Reading a minibinder's interface with aspartate 1-decarboxylase

The site on bacterial aspartate 1-decarboxylase poses a problem of mixed chemistry. Its strands carry oily side chains close to charged ones, with backbone groups available for hydrogen bonding. A binder has to cover the oily surface while finding partners for the polar groups that it shields from water. All structures and outcomes here are computed predictions, and none comes from an experiment.

Target sequence: MMEIMLKAKIHMATVTEKEIEYEGSIGIDEELLELSGIKINEMVLISDVNNGNRFITYVIPEPRGSRKISLNGAAARLVEKGDKIIIMAFGLYSKDEYKSPKILIMNSDNTVKEIR

Starting design, a minibinder of 65 residues: DDDEAEYRAAILSILRRAQHLWAQGFTDDEILAFVEDQVKNYSPPLADDIRRLARQLLRILNHDF

Folding the sequences together gives this model.
Amino acid sequence: MMEIMLKAKIHMATVTEKEIEYEGSIGIDEELLELSGIKINEMVLISDVNNGNRFITYVIPEPRGSRKISLNGAAARLVEKGDKIIIMAFGLYSKDEYKSPKILIMNSDNTVKEIR
Amino acid sequence: DDDEAEYRAAILSILRRAQHLWAQGFTDDEILAFVEDQVKNYSPPLADDIRRLARQLLRILNHDF
């Protein structure tokens, strides 16, 4: 029996940039992608804590160590710079193959406070 | 194996389409109606799994976790 399970979460990341003119995406510092296991081009659910908006987009990389979280294209209209967001990736798993999710708890400067 | 991979692919195909409908602003009822139409030609066990997983997907998309 298959279940939809949380694969990874980046909790309380801070939006650093928005670019309406780019193709729709979320740009994430490659170091955070490495730590969370979220892949380039993966579909992610974004929940903006400040305004309650929820939307889906795909991941592109930002320079490693830049601490950048950018919202591009139509997604840029759904957030403001400085907003806190929750970035979630999900997968389809059988019971036997699922392990615990990787969760990054973020500081306001987009450094990692805790990995669960 | 190949049978599990085909089972998983069928589920993922329909769930990805449901995600796109959600992103376009369709209601849960409209999305579940789409899922019903898609599964009418599947075996009962697979159709039941897809219905169940579509409801789970909608709960995830509509709520924080």

The binder meets the target with helix 1, helix 3 and a short C-terminal tail. Each variant is compared with the template, meaning the best design so far. Mutations are always in the binder, and target residues are identified as such.

1. Is the D49E, F65D variant predicted to strengthen or weaken binding to the target? Prediction: It strengthens binding. In helix 3, D49 has no steady contact, whereas E49 packs against target M1 and hydrogen-bonds to the backbone of target M2. Glutamate's extra methylene plausibly supplies the reach. In the tail, D65 lacks the hydrogen bond that the backbone of F65 makes to target K9. Elsewhere, binder Q56 gains a hydrogen bond to target E3, and binder D64 loses its salt bridge with target R54. Neither mutation can take sole credit, and both enter the template.

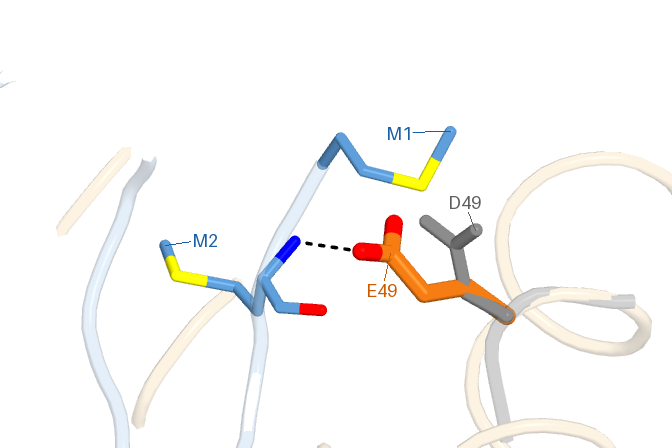
D49E beside target M1 and M2, with the old side chain in gray, the new one in orange and target residues in blue. The close-ups each come from a single predicted structure, whose polar contacts are dashed; the text goes by what most predictions agree on, which may be fewer bonds.

2. Would the P45G variant be a stronger or a weaker candidate for binding the target? Prediction: Neither; it seems equivalent. Position 45 in helix 3 has no steady target contact as proline or as glycine. Exchanging a rigid residue for a flexible one appears to matter little here, and the template keeps P45.

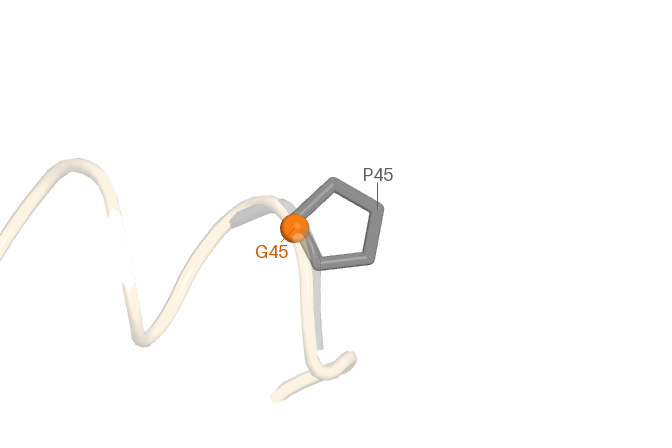
P45G, with no target residue near enough to be drawn.

3. How would L57T change the binder's engagement with the target? Prediction: It weakens engagement. L57 in helix 3 packs against target I4, which the shorter, more polar threonine only grazes. Binder Y7 picks up packing on target M2, but binder Q56 loses its hydrogen bond to target E3. The likely lesson is that target I4 needs a nonpolar partner long enough to cover it. L57 stays.

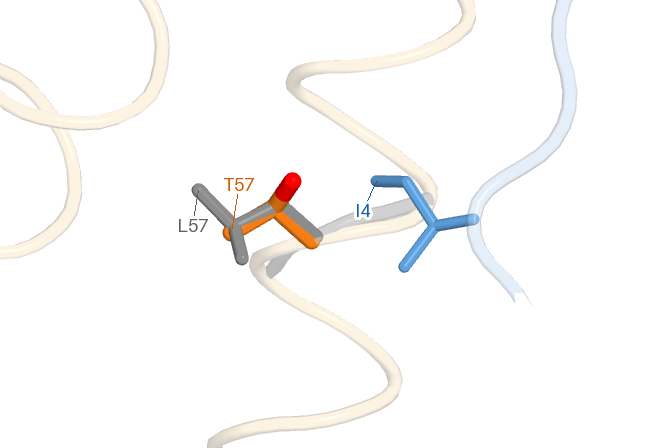
L57T beside target I4.

4. Does the pair E49L, H63Y make this binder stickier to the target? Prediction: No, less sticky. Leucine at 49 cannot form a side-chain hydrogen bond. It gives up glutamate's bond to the backbone of target M2 and its packing on target M1, and merely brushes target M2. At the end of helix 3, H63 hardly meets target R54, while Y63 bonds to it through its own backbone. Binder Q56 also loses its bond to target E3. The losses at 49 are a plausible cause, although the mutations are not separated. Neither is kept.

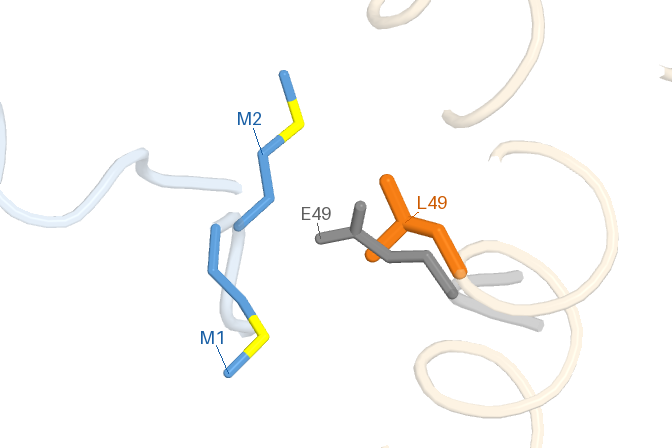
E49L beside target M1 and M2.

5. Is the Y42F variant predicted to strengthen or weaken binding to the target? Prediction: Neither; binding stays about the same. The mutation removes a hydroxyl from a ring in a binder loop. Neither ring makes steady contact with the target, so the hydroxyl has no evident role in binding. The template is unchanged.

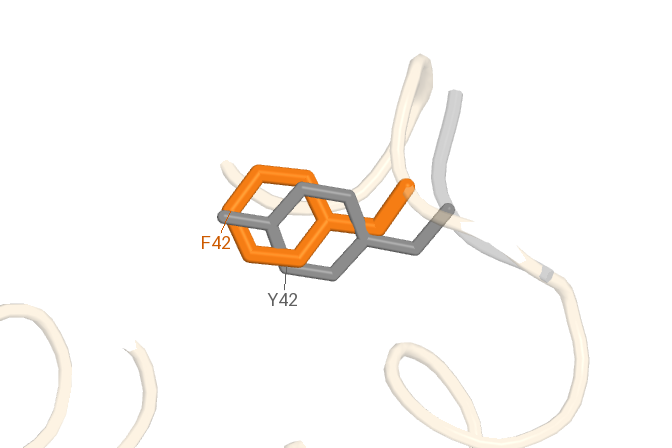
Y42F, with no target residue within drawing range.

6. Would the I11A, Q56M variant be a stronger or a weaker candidate for binding the target? Prediction: Far weaker, it seems. In the template, I11 of helix 1 packs against target L92. Q56 of helix 3 packs against target I4 and hydrogen-bonds to its backbone and to target E3. The variant cannot be placed on the target with confidence, so its contacts are unknown. Alanine offers less oily surface and methionine lacks glutamine's amide, so either mutation, or both, could be responsible. Both are dropped.

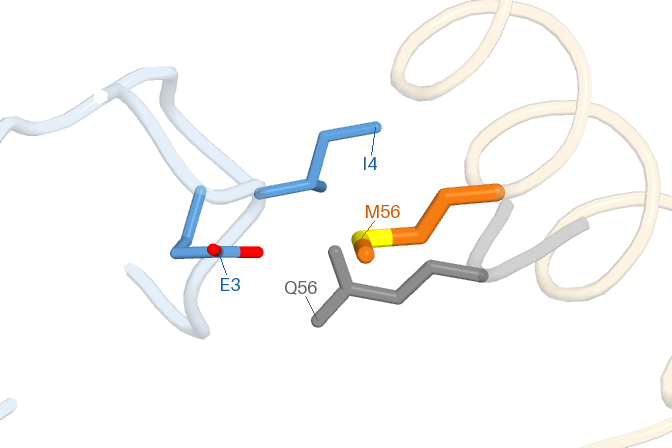
Q56M with target E3 and I4.

7. How would R52K change the binder's engagement with the target? Prediction: It weakens engagement. Like arginine, lysine at this helix 3 position forms a salt bridge with target E3 and a hydrogen bond to the backbone of target M2. What disappears is the packing against target M1. This suggests that positive charge is only part of the job, and that arginine's broad, flat guanidinium group also provides useful surface. R52 stays.

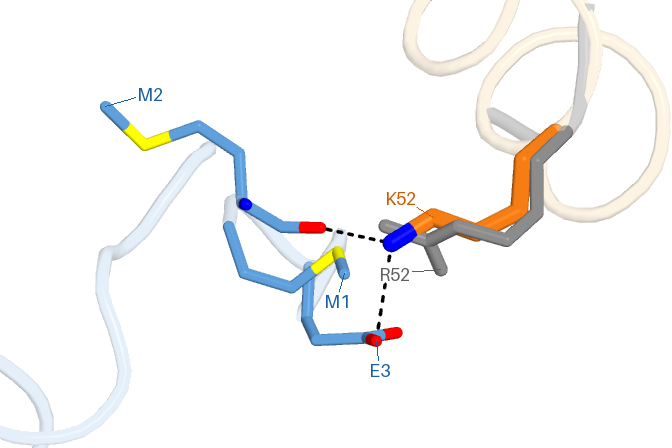
R52K beside target M1, M2 and E3.

8. Does R8H make this binder stickier to the target? Prediction: No, less sticky. From helix 1, R8 packs on target M2, hydrogen-bonds to the backbone of target L92 and forms a salt bridge with target E97. Histidine retains only the packing. Being shorter and mostly uncharged at neutral pH, it probably can neither reach nor complement those polar partners. The template keeps R8.

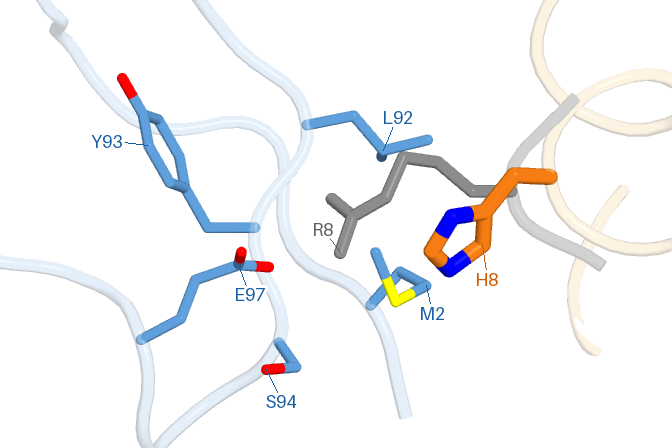
R8H with target M2, L92, Y93, S94 and E97.

9. Is the D64A variant predicted to strengthen or weaken binding to the target? Prediction: It strengthens binding greatly. In the template, D64 of the tail has no steady contact. With alanine there, the backbone at 64 hydrogen-bonds to target R54. The backbone of binder N62 also gains a bond to target R54, and that of binder D65 gains one to target K9. The neighborhood includes the oily target residues L45, M88 and F90, where an unpaired carboxylate would be costly to bury. Removing it may let the whole tail settle against the target. D64A joins D49E and F65D in the template.

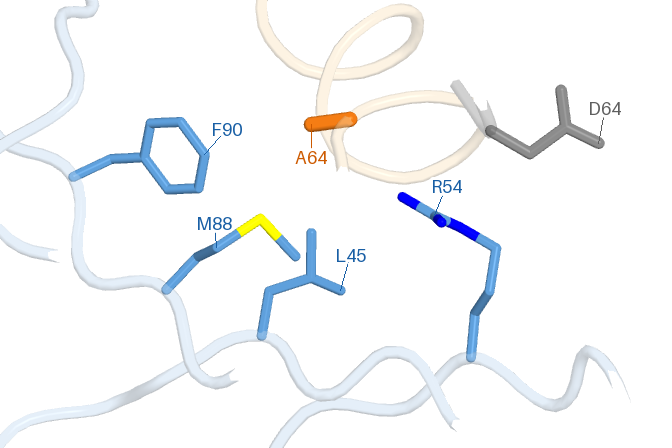
D64A with target L45, R54, M88 and F90, the old binder laid onto the new pose.

10. Would the I60V, L61M variant be a stronger or a weaker candidate for binding the target? Prediction: Neither; it seems equivalent. Both helix 3 positions keep their backbone hydrogen bonds to target R54. The smaller V60 still packs on target F90 but lets go of target I4. M61 adds packing on target I56, while binder Q19 and W22 lose theirs on that residue. Gains and losses may roughly cancel, and neither mutation is carried forward.

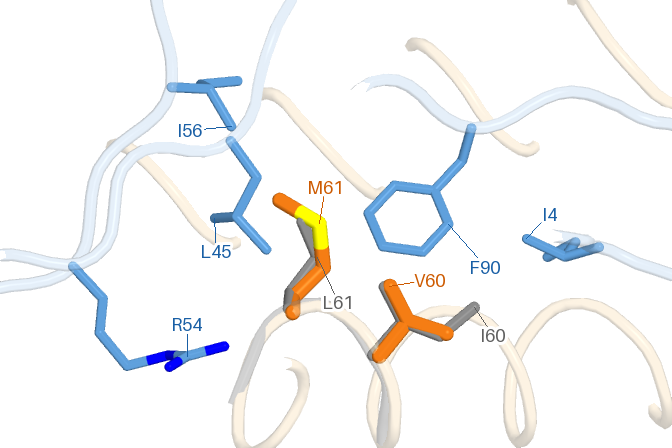
I60V and L61M with target I4, L45, R54, I56 and F90.

11. How would A5R change the binder's engagement with the target? Prediction: It leaves engagement about the same. Position 5 lies early in helix 1, where neither alanine nor arginine makes a steady target contact. A positive charge with no partner on the target apparently adds little. A5 stays.

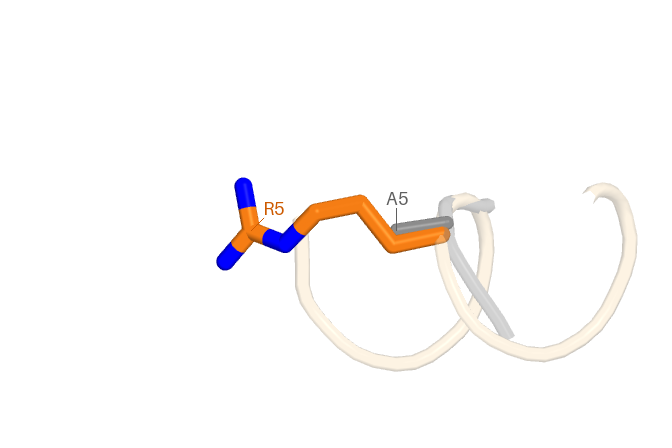
A5R, with no target residue close enough to be shown.

12. Does L53F make this binder stickier to the target? Prediction: No, far less sticky. L53 in helix 3 sits among target M2, E3, I4 and L92, and phenylalanine packs against the same residues. The losses appear nearby: binder I11 leaves target L92, and binder E49 loses its packing on target M1 and its bond to the backbone of target M2. The bulkier ring probably crowds a snug space and displaces its neighbors. The template keeps L53.

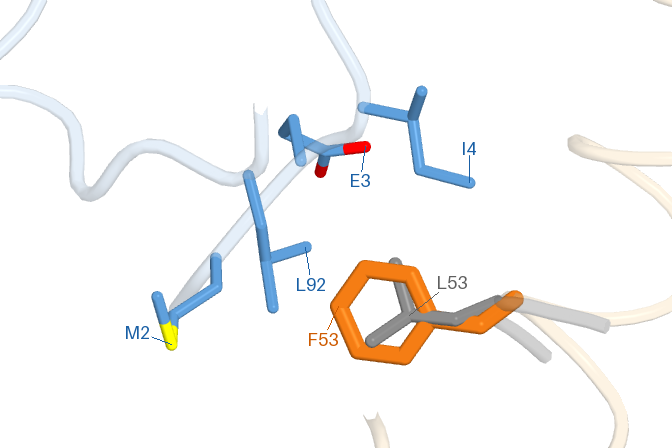
L53F among target M2, E3, I4 and L92.

13. Is the H20L variant predicted to strengthen or weaken binding to the target? Prediction: Neither; binding stays about the same. H20 in helix 1 only skims target Y58, and leucine makes no steady contact. So marginal a touch seems to cost little when lost. The template is unchanged.

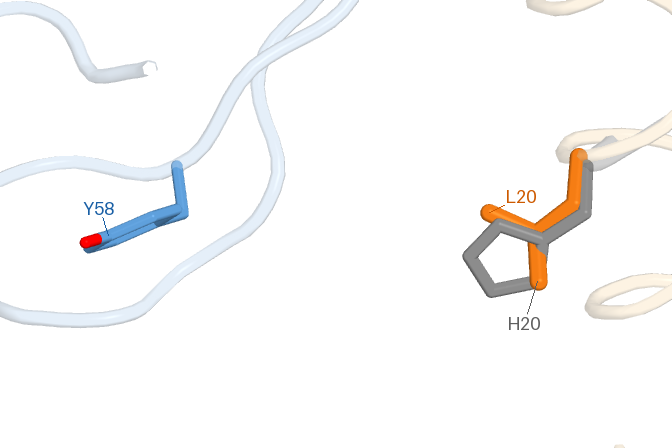
H20L near target Y58.

14. Would the H20L, N62H variant be a stronger or a weaker candidate for binding the target? Prediction: Neither; it seems equivalent. Here L20 trades histidine's light touch on target Y58 for an equally light one on target I56. In helix 3, H62 keeps the backbone hydrogen bond that N62 makes to target R54. Binder L15 gains packing on target I4, without evident benefit. Neither mutation is kept.

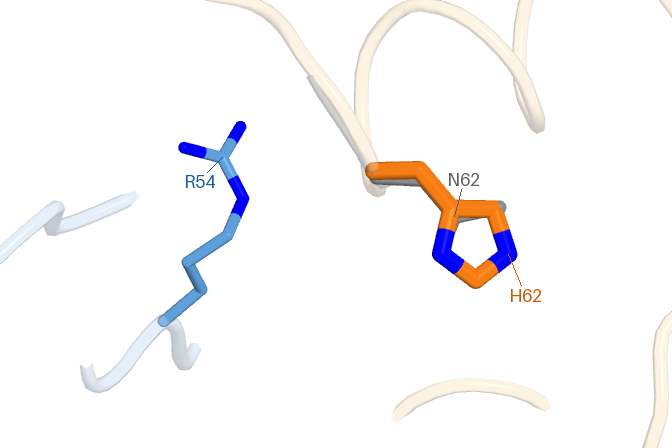
N62H beside target R54.

15. How would Q19A change the binder's engagement with the target? Prediction: It leaves engagement essentially unchanged. Q19 in helix 1 packs against target M43 and I56, while alanine just grazes target I56. The contacts alone do not explain why this loss is tolerated, though the packing may simply be worth little. Q19 stays.

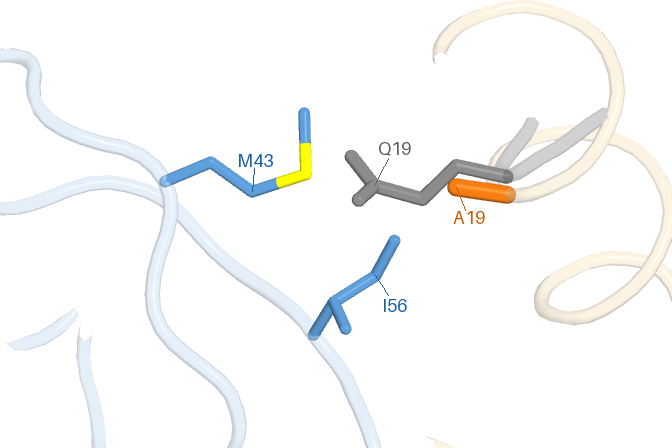
Q19A beside target M43 and I56.

16. Does N62H alone make this binder stickier to the target? Prediction: No, about equally sticky. Asparagine and histidine both bond to target R54 through the binder's backbone. Such a bond needs no particular side chain, which probably explains the tolerance. The template keeps N62.

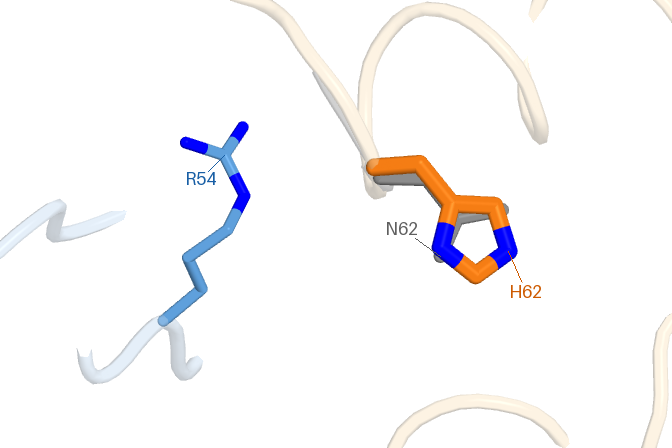
N62H as a single mutation, beside target R54.

17. Is the R16E variant predicted to strengthen or weaken binding to the target? Prediction: Neither; binding stays about the same. The mutation reverses a charge on helix 1, but neither side chain has a steady partner on the target. Charge at this position appears unimportant to the interface, and R16 stays.

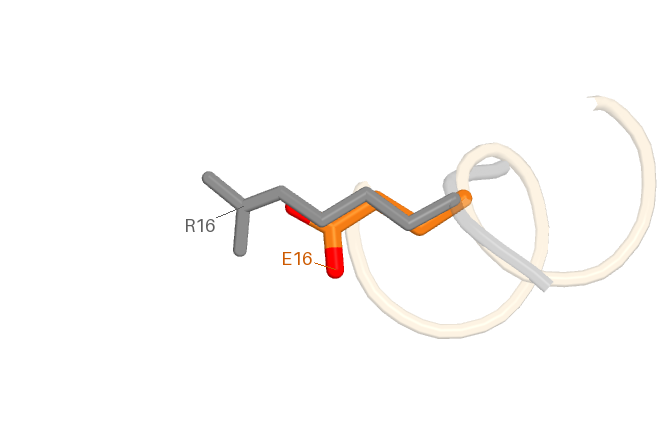
R16E, with no target residue near enough to appear.

18. Would the S13V variant be a stronger or a weaker candidate for binding the target? Prediction: Neither; it seems equivalent. A small polar residue in helix 1 becomes a branched nonpolar one, and neither holds a contact with the target. The added oily surface apparently has nothing there to pack against. S13 stays.

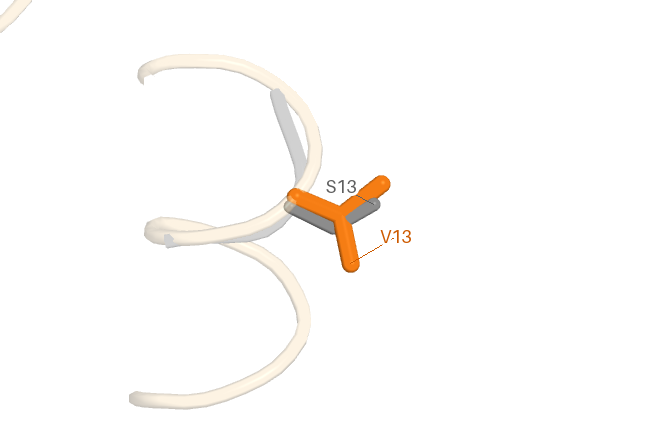
S13V, with no target residue in drawing range.

The best design overall is variant 9, which carries D49E, D64A and F65D. It is predicted to bind far better than the starting design, and its interface is modelled with confidence.

Final sequence: DDDEAEYRAAILSILRRAQHLWAQGFTDDEILAFVEDQVKNYSPPLADEIRRLARQLLRILNHAD

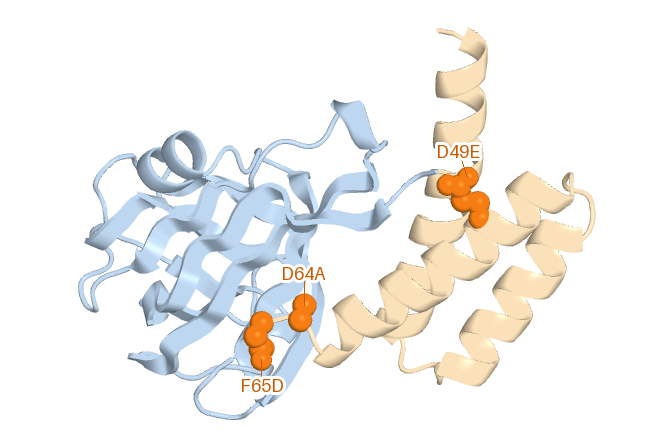
The final complex, with the target in pale blue, the binder in pale orange and the side chains that differ from the start as orange spheres.

What does this target want from a binder? The predictions favor a closely fitted nonpolar center over target M2, I4 and L92. Leucine suits binder positions 53 and 57, while an aromatic ring at 53 and a short polar residue at 57 are best avoided. Binder I11 and Q56 are worth keeping, although they are tested only together.

Around that center, the predictions favor long polar side chains that both pack and hydrogen-bond. Binder R8 reaches target E97 and the backbone of target L92, and binder R52 engages target M1, M2 and E3. Histidine at 8 and lysine at 52 are poorer substitutes. Glutamate at 49 also appears to suit the target's N-terminus, on evidence from paired mutations.

At the other end, the predictions favor a small, uncharged alanine over aspartate at binder position 64, with the nearby backbone bonding to target R54 and K9. Binder W22 packs on target R54, F55 and I56 but is never varied. The changes tried at binder positions 5, 13, 16, 19, 20, 42, 45 and 62, and at 60 and 61 together, make little predicted difference.